A nanobody against a Spirochaetota transcriptional regulator

Our target is a transcriptional regulator from unclassified Spirochaetota.

Target sequence: MKKVEAVIRPSSLQRIKTELSSLGIHGITVLEAGGYARQRGHKELYKGKEYDAELIPKLMIMLVTKDDMVGKIVEKISEVCYSGEIGDGKIFISPIEDVYRIRTKENGEQAL

Starting nanobody, numbered sequentially along the chain: QVQLVETGGGLVQAGGSLRLSCAASGNVINIVLMGWYRQAPGKQRELVAAIIASGLPDYADSVQGRFTISRDNAKNAVYLQMNSLTPEDTAVYFCNAFQLDPDDLWELLDYWGQGTQVTVSS

Here is the predicted structure of the unmutated complex.
């Protein structure tokens, strides 16, 4: 099993959900995130004044999937998020040892 | 279940303004993103703007600087202030929301309103 985490623009969420649903992926969670990177807010240069370059809005989506699905999922997320500009996002892939569903006490892929 | 109801559409002259409202009702816990999409005749539905729960907005390039999205979490409502309207903004505008399943926060659910017509005359 692999965990796939993607930092994306909020505007990409609808298309990502649609494309992942077409692959049979329905278990997705979302965290609100702030992007403080090369994309920085336009007004970061003001010293001495309250900085209103609050973090650029981002979402982190997270899912866990079988190893053989990772390539397709990465391809779909990349296709949706690609613009060629800074801020297209990043995808993090990590191994997952196990998953436990607390309510049913199932573990492994059955708990997805 | 969440129900979305749009209001505020109508006919306006070019250069004018409209304010759309969308209220969410039902089980409105864990709404992580709200937004507006539009669909003109013969075109695909396209994003206009989205807003995360903390109130930070994300806009389509075509409306940046003219439209303002805002969100009232206490009312579970989202608003779209549309300024400097042109005939190219004529479309049905749909409210959209994403909810994390309140039980296990693992399933992402999406909801759509029925749409409200915006017509911009020259």
């Amino acid at each position: 099993m692999k965990k796939v985490e993607a930092v994306i623009r909020p505007s990409s969420l609808q298309r990502i959900k649609t494309e992942l649903s077409s692959l049979g992926i329905h278990g997705i969670t979302v965290l609100e995130a702030g992007g403080y990177a090369r994309q920085r807010g336009h007004k970061e240069l003001y010293k001495g004044k309250e900085y209103d370059a609050e973090l650029i809005p981002k979402l982190m989506i997270m899912l866990v999937t079988k190893d053989d699905m990772v390539g397709k999922i990465v391809e779909k997320i990349s296709e949706v998020c690609y613009s060629g500009e800074i801020g297209d996002g990043k995808i993090f892939i990590s191994p997952i040892e196990d998953v436990y569903r607390i309510r049913t006490k199932e573990n492994g892929e059955q708990a997805l | 279940q969440v129900q979305l109801v749009e209001t505020g559409g109508g006919l306006v002259q070019a250069g004018g303004s409209l304010r759309l409202s969308c209220a969410a009702s039902g089980n409105v816990i864990n709404i992580v993103l709200m937004g507006w999409y539009r669909q003109a005749p013969g075109k695909q539905r396209e994003l206009v703007a989205a807003i995360i729960a903390s109130g930070l907005p994300d806009y389509a390039d075509s409306v940046q600087g003219r439209f303002t999205i805002s969100r009232d979490n206490a009312k579970n409502a989202v608003y779209l202030q549309m300024n400097s309207l042109t005939p190219e903004d004529t479309a049905v505008y749909f409210c959209n929301a994403f909810q994390l399943d309140p039980d296990d926060l693992w399933e992402l659910l999406d909801y759509w309103g029925q749409g409200t017509q915006v017509t911009v005359s020259s």

Every structure and binding effect here is a computed prediction, not an experimental finding.

We begin with D58E+E107Q. The binder's Asp58, in CDR2, rests on target Pro10 and hydrogen-bonds to Ser11, while Glu107, in CDR3, grazes target His26 and Ile28. Set against the starting design, this candidate has superior predicted binding and becomes the current lead. Glu58 keeps the hydrogen bonds and shifts its packing to Ser11, and Gln107 stays peripheral. The longer acid may fit better, though removing the charge at 107 could also matter.

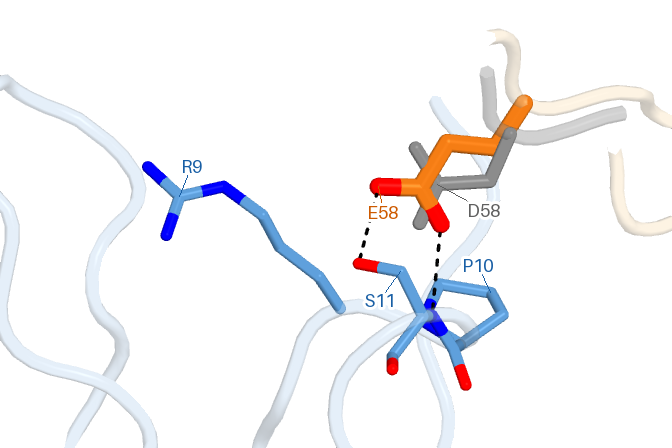
D58E beside target Arg9, Pro10 and Ser11, with the old side chain gray, the new one orange and the target blue. These views use one predicted model apiece and draw its polar contacts as dashes; some don't hold up in repeat predictions, and the text doesn't count them.

Next is L33I+F98L. Leu33, in CDR1, lies against target Pro10 and Leu13, and Phe98, in CDR3, spans the target's helical Leu13, Gln14 and Lys17. Judged against the current lead, the pair confers diminished predicted binding. Ile33 loses Leu13 and Leu98 loses Lys17, suggesting that shape and reach matter as well as hydrophobicity.

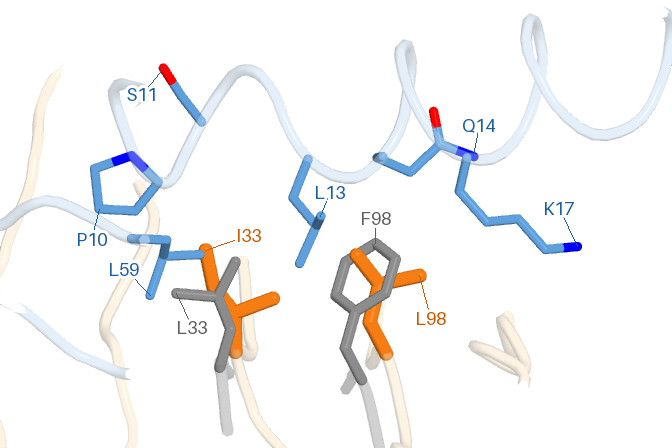
L33I+F98L with target Pro10, Leu13, Gln14 and Lys17.

Now consider L33S+I52D. Leu33 covers target Pro10 and Leu13, while Ile52, in CDR2, touches target Pro10, Glu32, Pro57 and Leu59. The pair is predicted to be highly detrimental to binding. No reliable bound arrangement emerges, but serine plausibly removes nonpolar packing, and aspartate may repel Glu32.

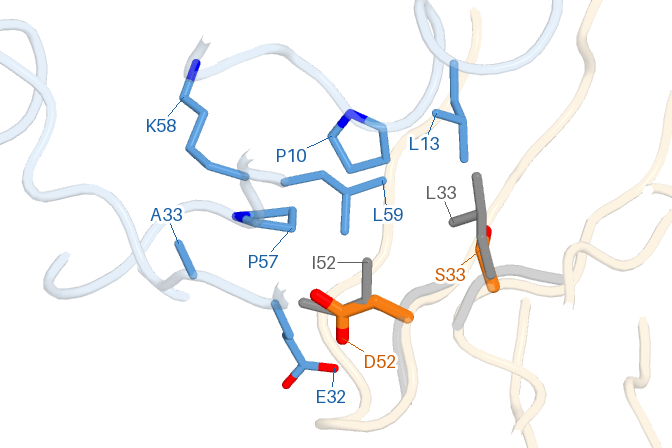
L33S+I52D overlaid on the earlier pose, near target Pro10, Leu13 and Glu32.

S54G+L108M replaces Ser54, a CDR2 hydrogen-bond partner of target Glu32, and Leu108, which sits in CDR3 against target Leu13, Lys17 and Val30. Under these substitutions, modelled affinity goes down sharply. The binder cannot be placed with confidence. Losing the serine hydroxyl could be responsible, as could the added flexibility at either site.

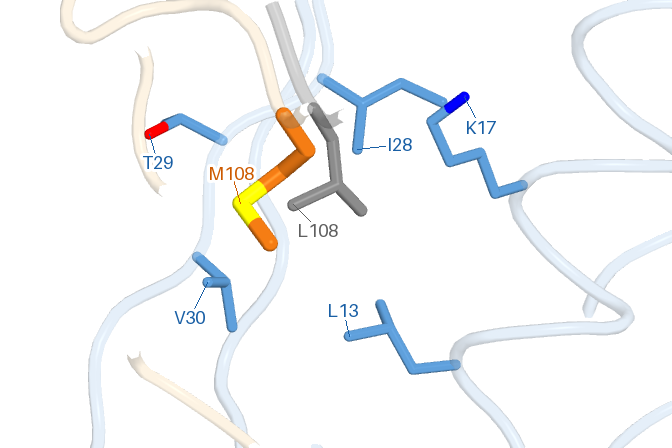
L108M among target Leu13, Lys17 and Val30.

In I52T+A53Q+L105P, we change Ile52, with its broad packing, along with Ala53 and CDR3's Leu105, whose backbones bond to target Glu32 and Thr29 respectively. Predicted binding is enhanced, and all three substitutions join the current lead. Thr52 packs only on Glu32 but now hydrogen-bonds to it, while Gln53 and Pro105 preserve the backbone bonds. A hydroxyl suits a carboxylate, and proline may stiffen the loop, but we cannot divide the credit.

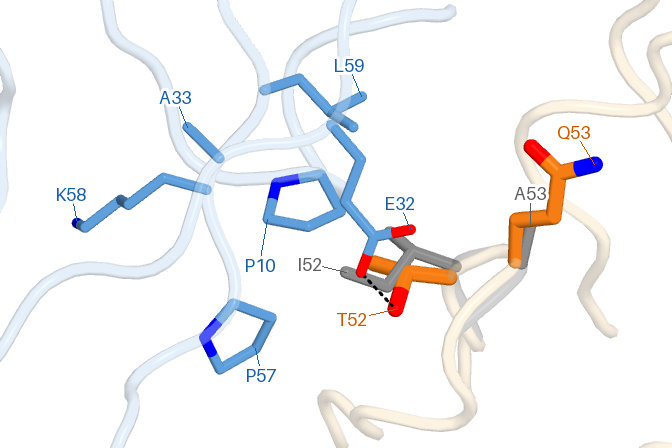
I52T+A53Q with target Pro10, Glu32, Pro57 and Leu59.

S54G+L100P+L108M revisits Ser54 on target Glu32 and Leu108 on target Leu13, Lys17 and Val30, adding CDR3's Leu100, which touches target Thr29. Set against the current lead, its predicted binding is far inferior. Gly54 keeps only its backbone bond, Pro100 loses steady contact, and Met108 trades the helix for target Ile28. The binder's Gln53 and Pro105 also lose their backbone bonds, suggesting that both loops are disturbed.

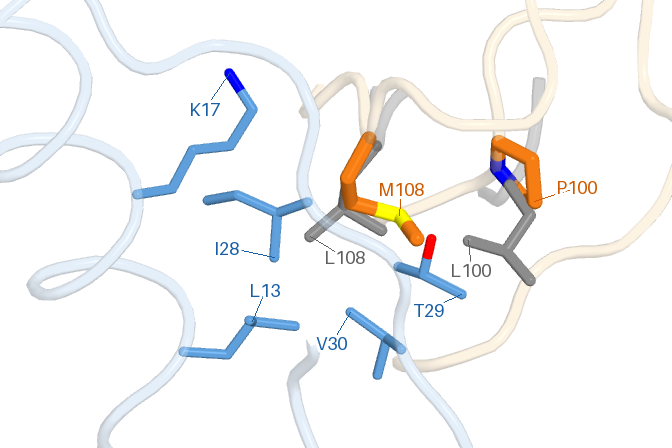
L100P+L108M near target Leu13, Ile28, Thr29 and Val30.

T52A+L56F alters the threonine bonded to target Glu32, and Leu56, which leans from CDR2 onto target Pro57. The pair confers weaker computed binding. Phe56 adds contact with target Ile56, but Ala52 hardly reaches Glu32. The missing hydrogen bond may outweigh the extra packing.

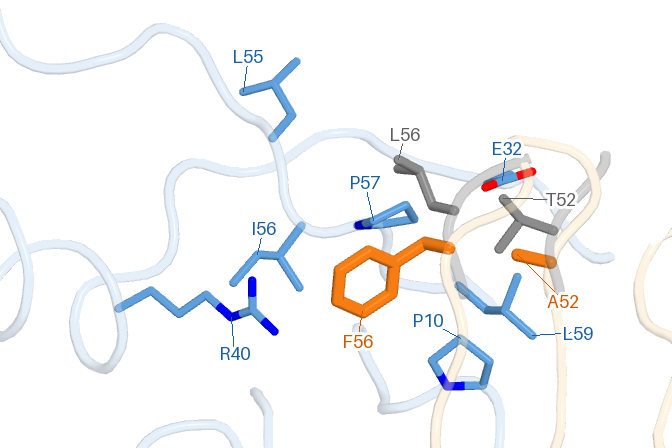
T52A+L56F near target Glu32, Ile56 and Pro57.

With F98Y+L109I, we return to Phe98 on the target helix, together with CDR3's Leu109, which only brushes target Lys17. This candidate is expected to be detrimental to binding. Ile109 remains marginal, while Tyr98 and the binder's Asp110 both stop packing on Lys17. Perhaps the added hydroxyl disturbs the fit around that lysine.

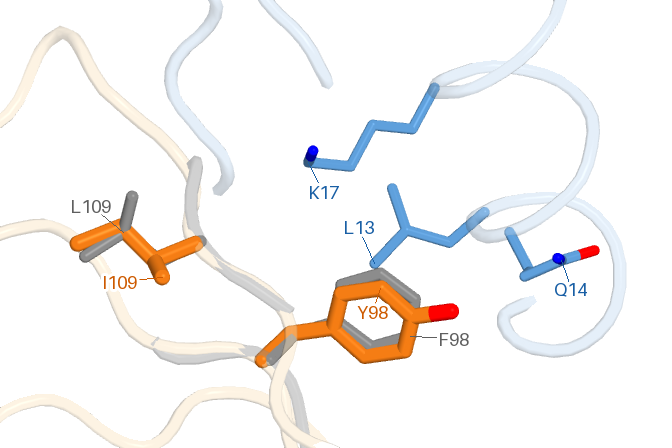
F98Y+L109I beside target Leu13, Gln14 and Lys17.

L33A+L56V shortens two leucines, one on target Pro10 and Leu13, the other on target Pro57. Modelled affinity goes down. Ala33 holds no lasting contact, and Val56 leaves Pro57. The binder's Ala50 and Thr52 pick up Pro10, apparently without compensating for the lost packing.

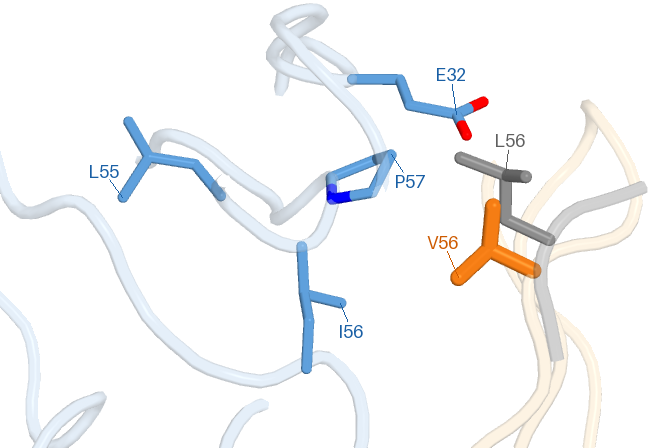
L56V near target Glu32, Ile56 and Pro57.

Take L33I+F98V+P105I. Leu33 and Phe98 share target Leu13, and the Pro105 backbone bonds to target Thr29. Following these substitutions, predicted binding is greatly reduced. The complex is too uncertain for us to read contacts, though beta-branched isoleucine and valine may cover the helix poorly.

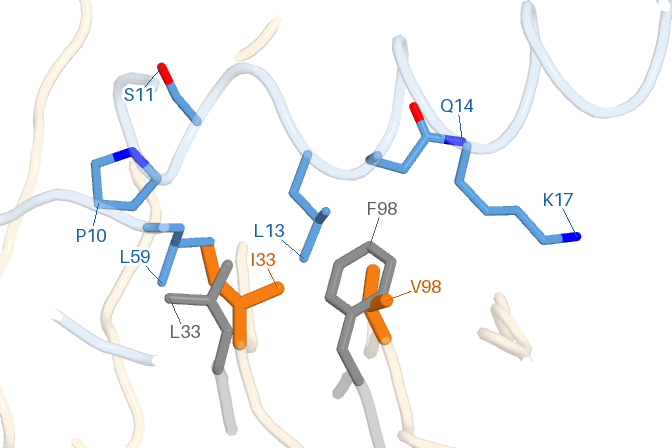
L33I+F98V with target Pro10, Leu13, Gln14 and Lys17.

S54R+F98V changes the serine bonded to target Glu32 and the ring lying across the target helix. Beside the current lead, its computed binding is far inferior. Arg54 packs against Glu32 but bonds only through its backbone, Val98 reaches only target Leu13, and the binder's Leu108 leaves target Val30. Valine is probably too short, and arginine supplies no salt bridge in return.

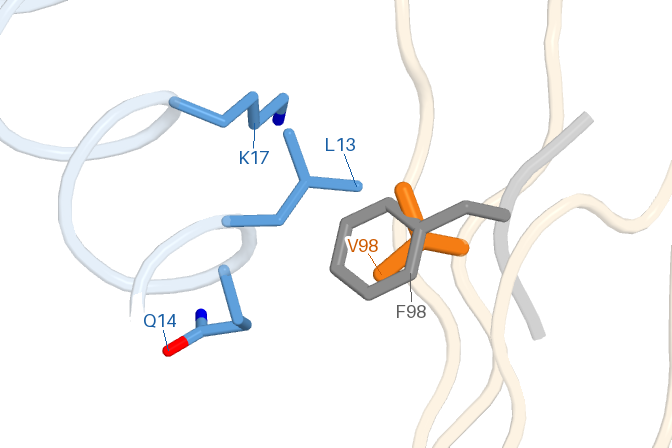
F98V beside target Leu13, Gln14 and Lys17.

In L56N+L109D, we replace the leucine on target Pro57 and the one skimming target Lys17. The pair confers diminished predicted binding. Yet Asn56 keeps Pro57 and gains a hydrogen bond to target Glu32, while Asp109 stays marginal. The contacts do not explain this result.

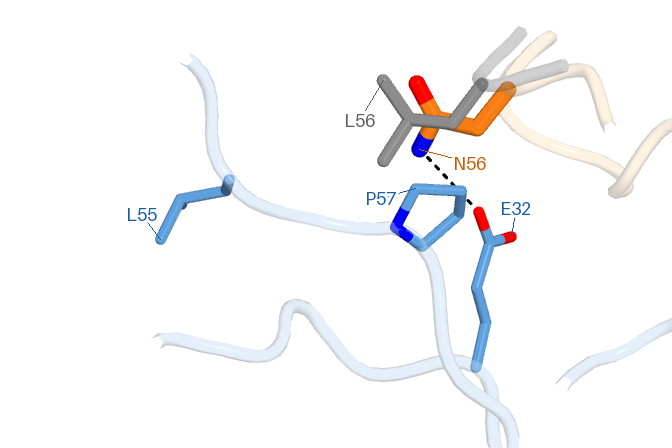
L56N near target Glu32, Leu55 and Pro57.

T52H+L100F puts rings in place of Thr52, on target Glu32, and Leu100, on target Thr29. It is predicted to be strongly detrimental to binding. His52 still bonds to Glu32, and Phe100 moves onto target Val30 and Glu32, but the binder's Gln53 and Ser54 lose their backbone bonds there. The added bulk may push CDR2 out of register.

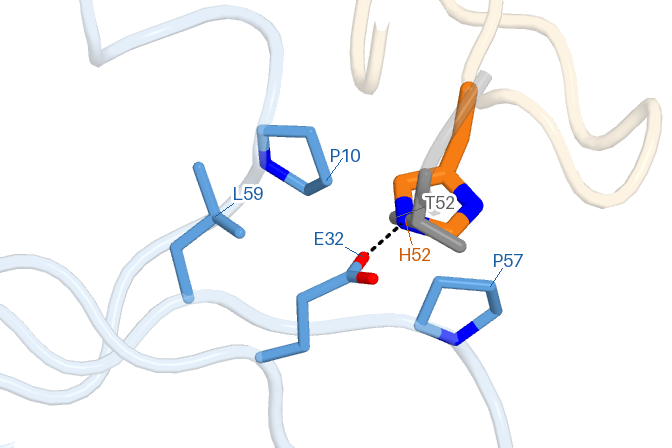
T52H among target Pro10, Glu32, Pro57 and Leu59.

Q53E+L56W+E58D changes CDR2 residues that meet target Glu32, Pro57 and Ser11 respectively. Computed affinity falls. Trp56 keeps Pro57 and Asp58 keeps its Ser11 bonds, but Glu53 loses the backbone bond to Glu32. Repulsion between the glutamates is a plausible contributor.

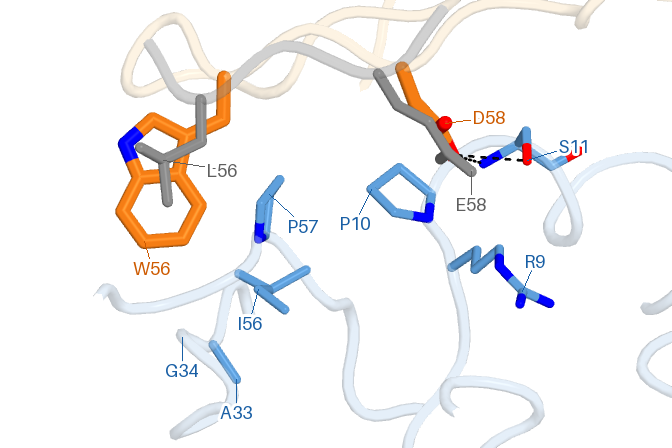
L56W+E58D with target Pro10, Ser11 and Pro57.

L109Y+D110Y replaces Leu109, at the fringe of target Lys17, and its CDR3 neighbour Asp110, which packs against that lysine and forms a salt bridge with it. Predicted binding is enhanced, and both substitutions enter the current lead. Tyr109 makes no persistent contact, whereas Tyr110 lies on target Gln14 and Lys17. The binder's Asn96 gains a hydrogen bond to Gln14, and its Trp106 gains packing on target Ile28. Phe98 and Leu108 stop packing on Lys17, though the Leu108 backbone now bonds to it. Broader coverage of the helix may be worth more than the salt bridge.

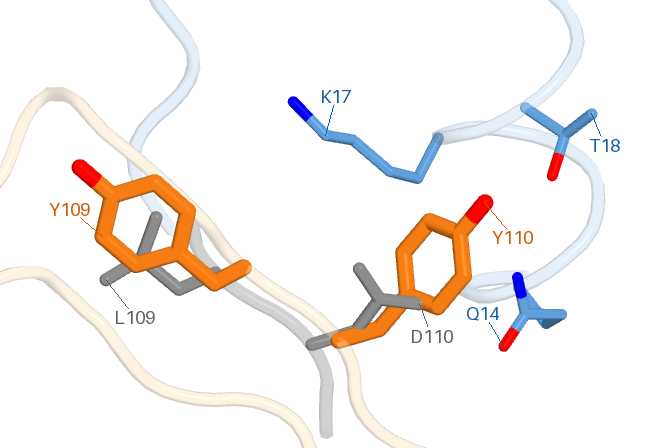
L109Y+D110Y beside target Gln14, Lys17 and Thr18.

L33K+L108I alters Leu33, on target Pro10 and Leu13, and Leu108, between target Leu13 and Val30. Against the current lead, its modelled binding is far inferior. We get no dependable placement, but lysine would bring charge into a nonpolar patch, and isoleucine may fit differently from leucine.

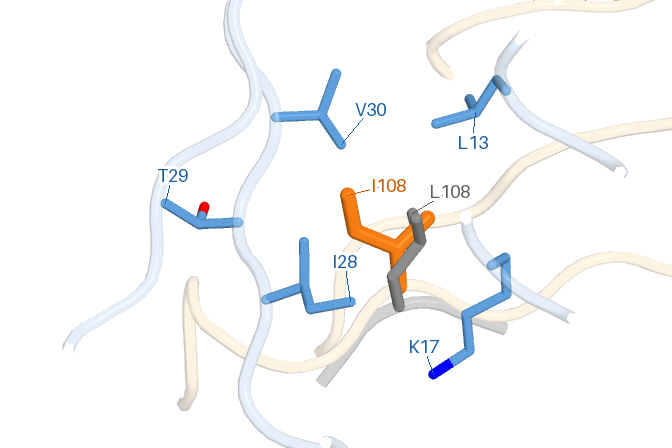
L108I overlaid on the earlier pose, near target Leu13, Lys17 and Val30.

T52F+L100T+W106F changes Thr52 on target Glu32, Leu100 on target Thr29, and CDR3's Trp106, which pairs backbones with target Ile28 and covers Ile28, Thr29 and Met62. The trio confers greatly diminished predicted binding. The bound arrangement is uncertain, though Phe52 gives up a hydroxyl and the smaller CDR3 residues may lose packing.

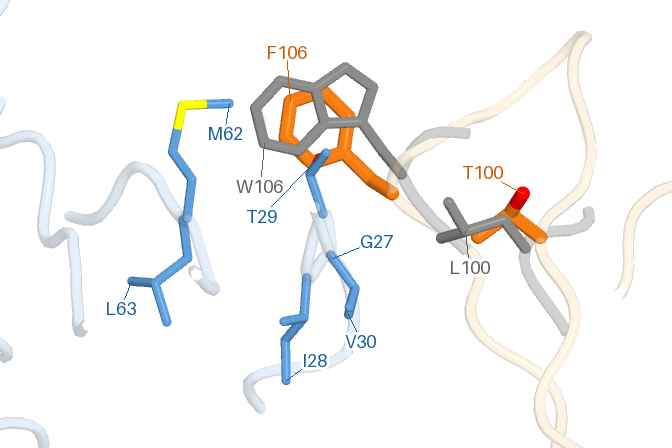
L100T+W106F near target Ile28, Thr29, Val30 and Met62.

Our best design therefore carries I52T+A53Q+D58E+L105P+E107Q+L109Y+D110Y. Its predicted binding is far better than that of the starting nanobody, with moderate confidence in the modelled interface.

Final sequence: QVQLVETGGGLVQAGGSLRLSCAASGNVINIVLMGWYRQAPGKQRELVAAITQSGLPEYADSVQGRFTISRDNAKNAVYLQMNSLTPEDTAVYFCNAFQLDPDDPWQLYYYWGQGTQVTVSS

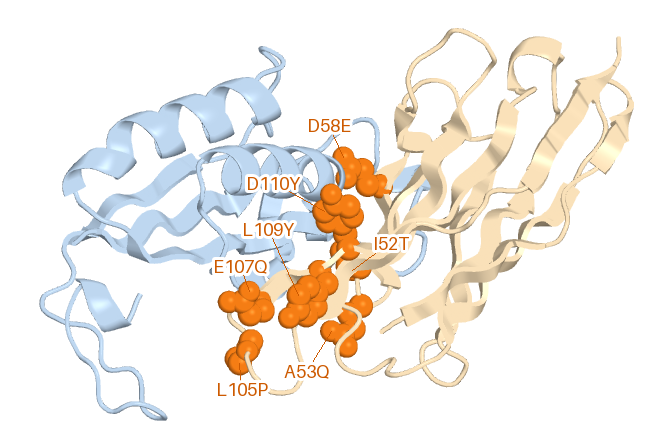
The whole final complex, with the target pale blue, the binder pale orange and the side chains that differ from the start as orange spheres.

So what does this target want? Substitutions always come in groups here, so single-position preferences are inferences. Along the target helix, the predictions favor leucine at binder positions 33 and 108 and phenylalanine at 98, all converging on target Leu13. They also favor tyrosine at 110 over target Gln14 and Lys17, and glutamate at 58 bonded to target Ser11.

Around target Glu32, they favor small hydroxyl side chains at 52 and 54, a neutral residue at 53, and intact CDR2 backbone bonds, with Leu56 on nearby target Pro57. Around target Ile28 and Thr29, they favor the binder's Leu100, Pro105 and Trp106.

They argue against shrinking or reshaping the hydrophobic anchors, putting polar groups at 33, placing acids at 52 or 53, and crowding position 52 with a ring.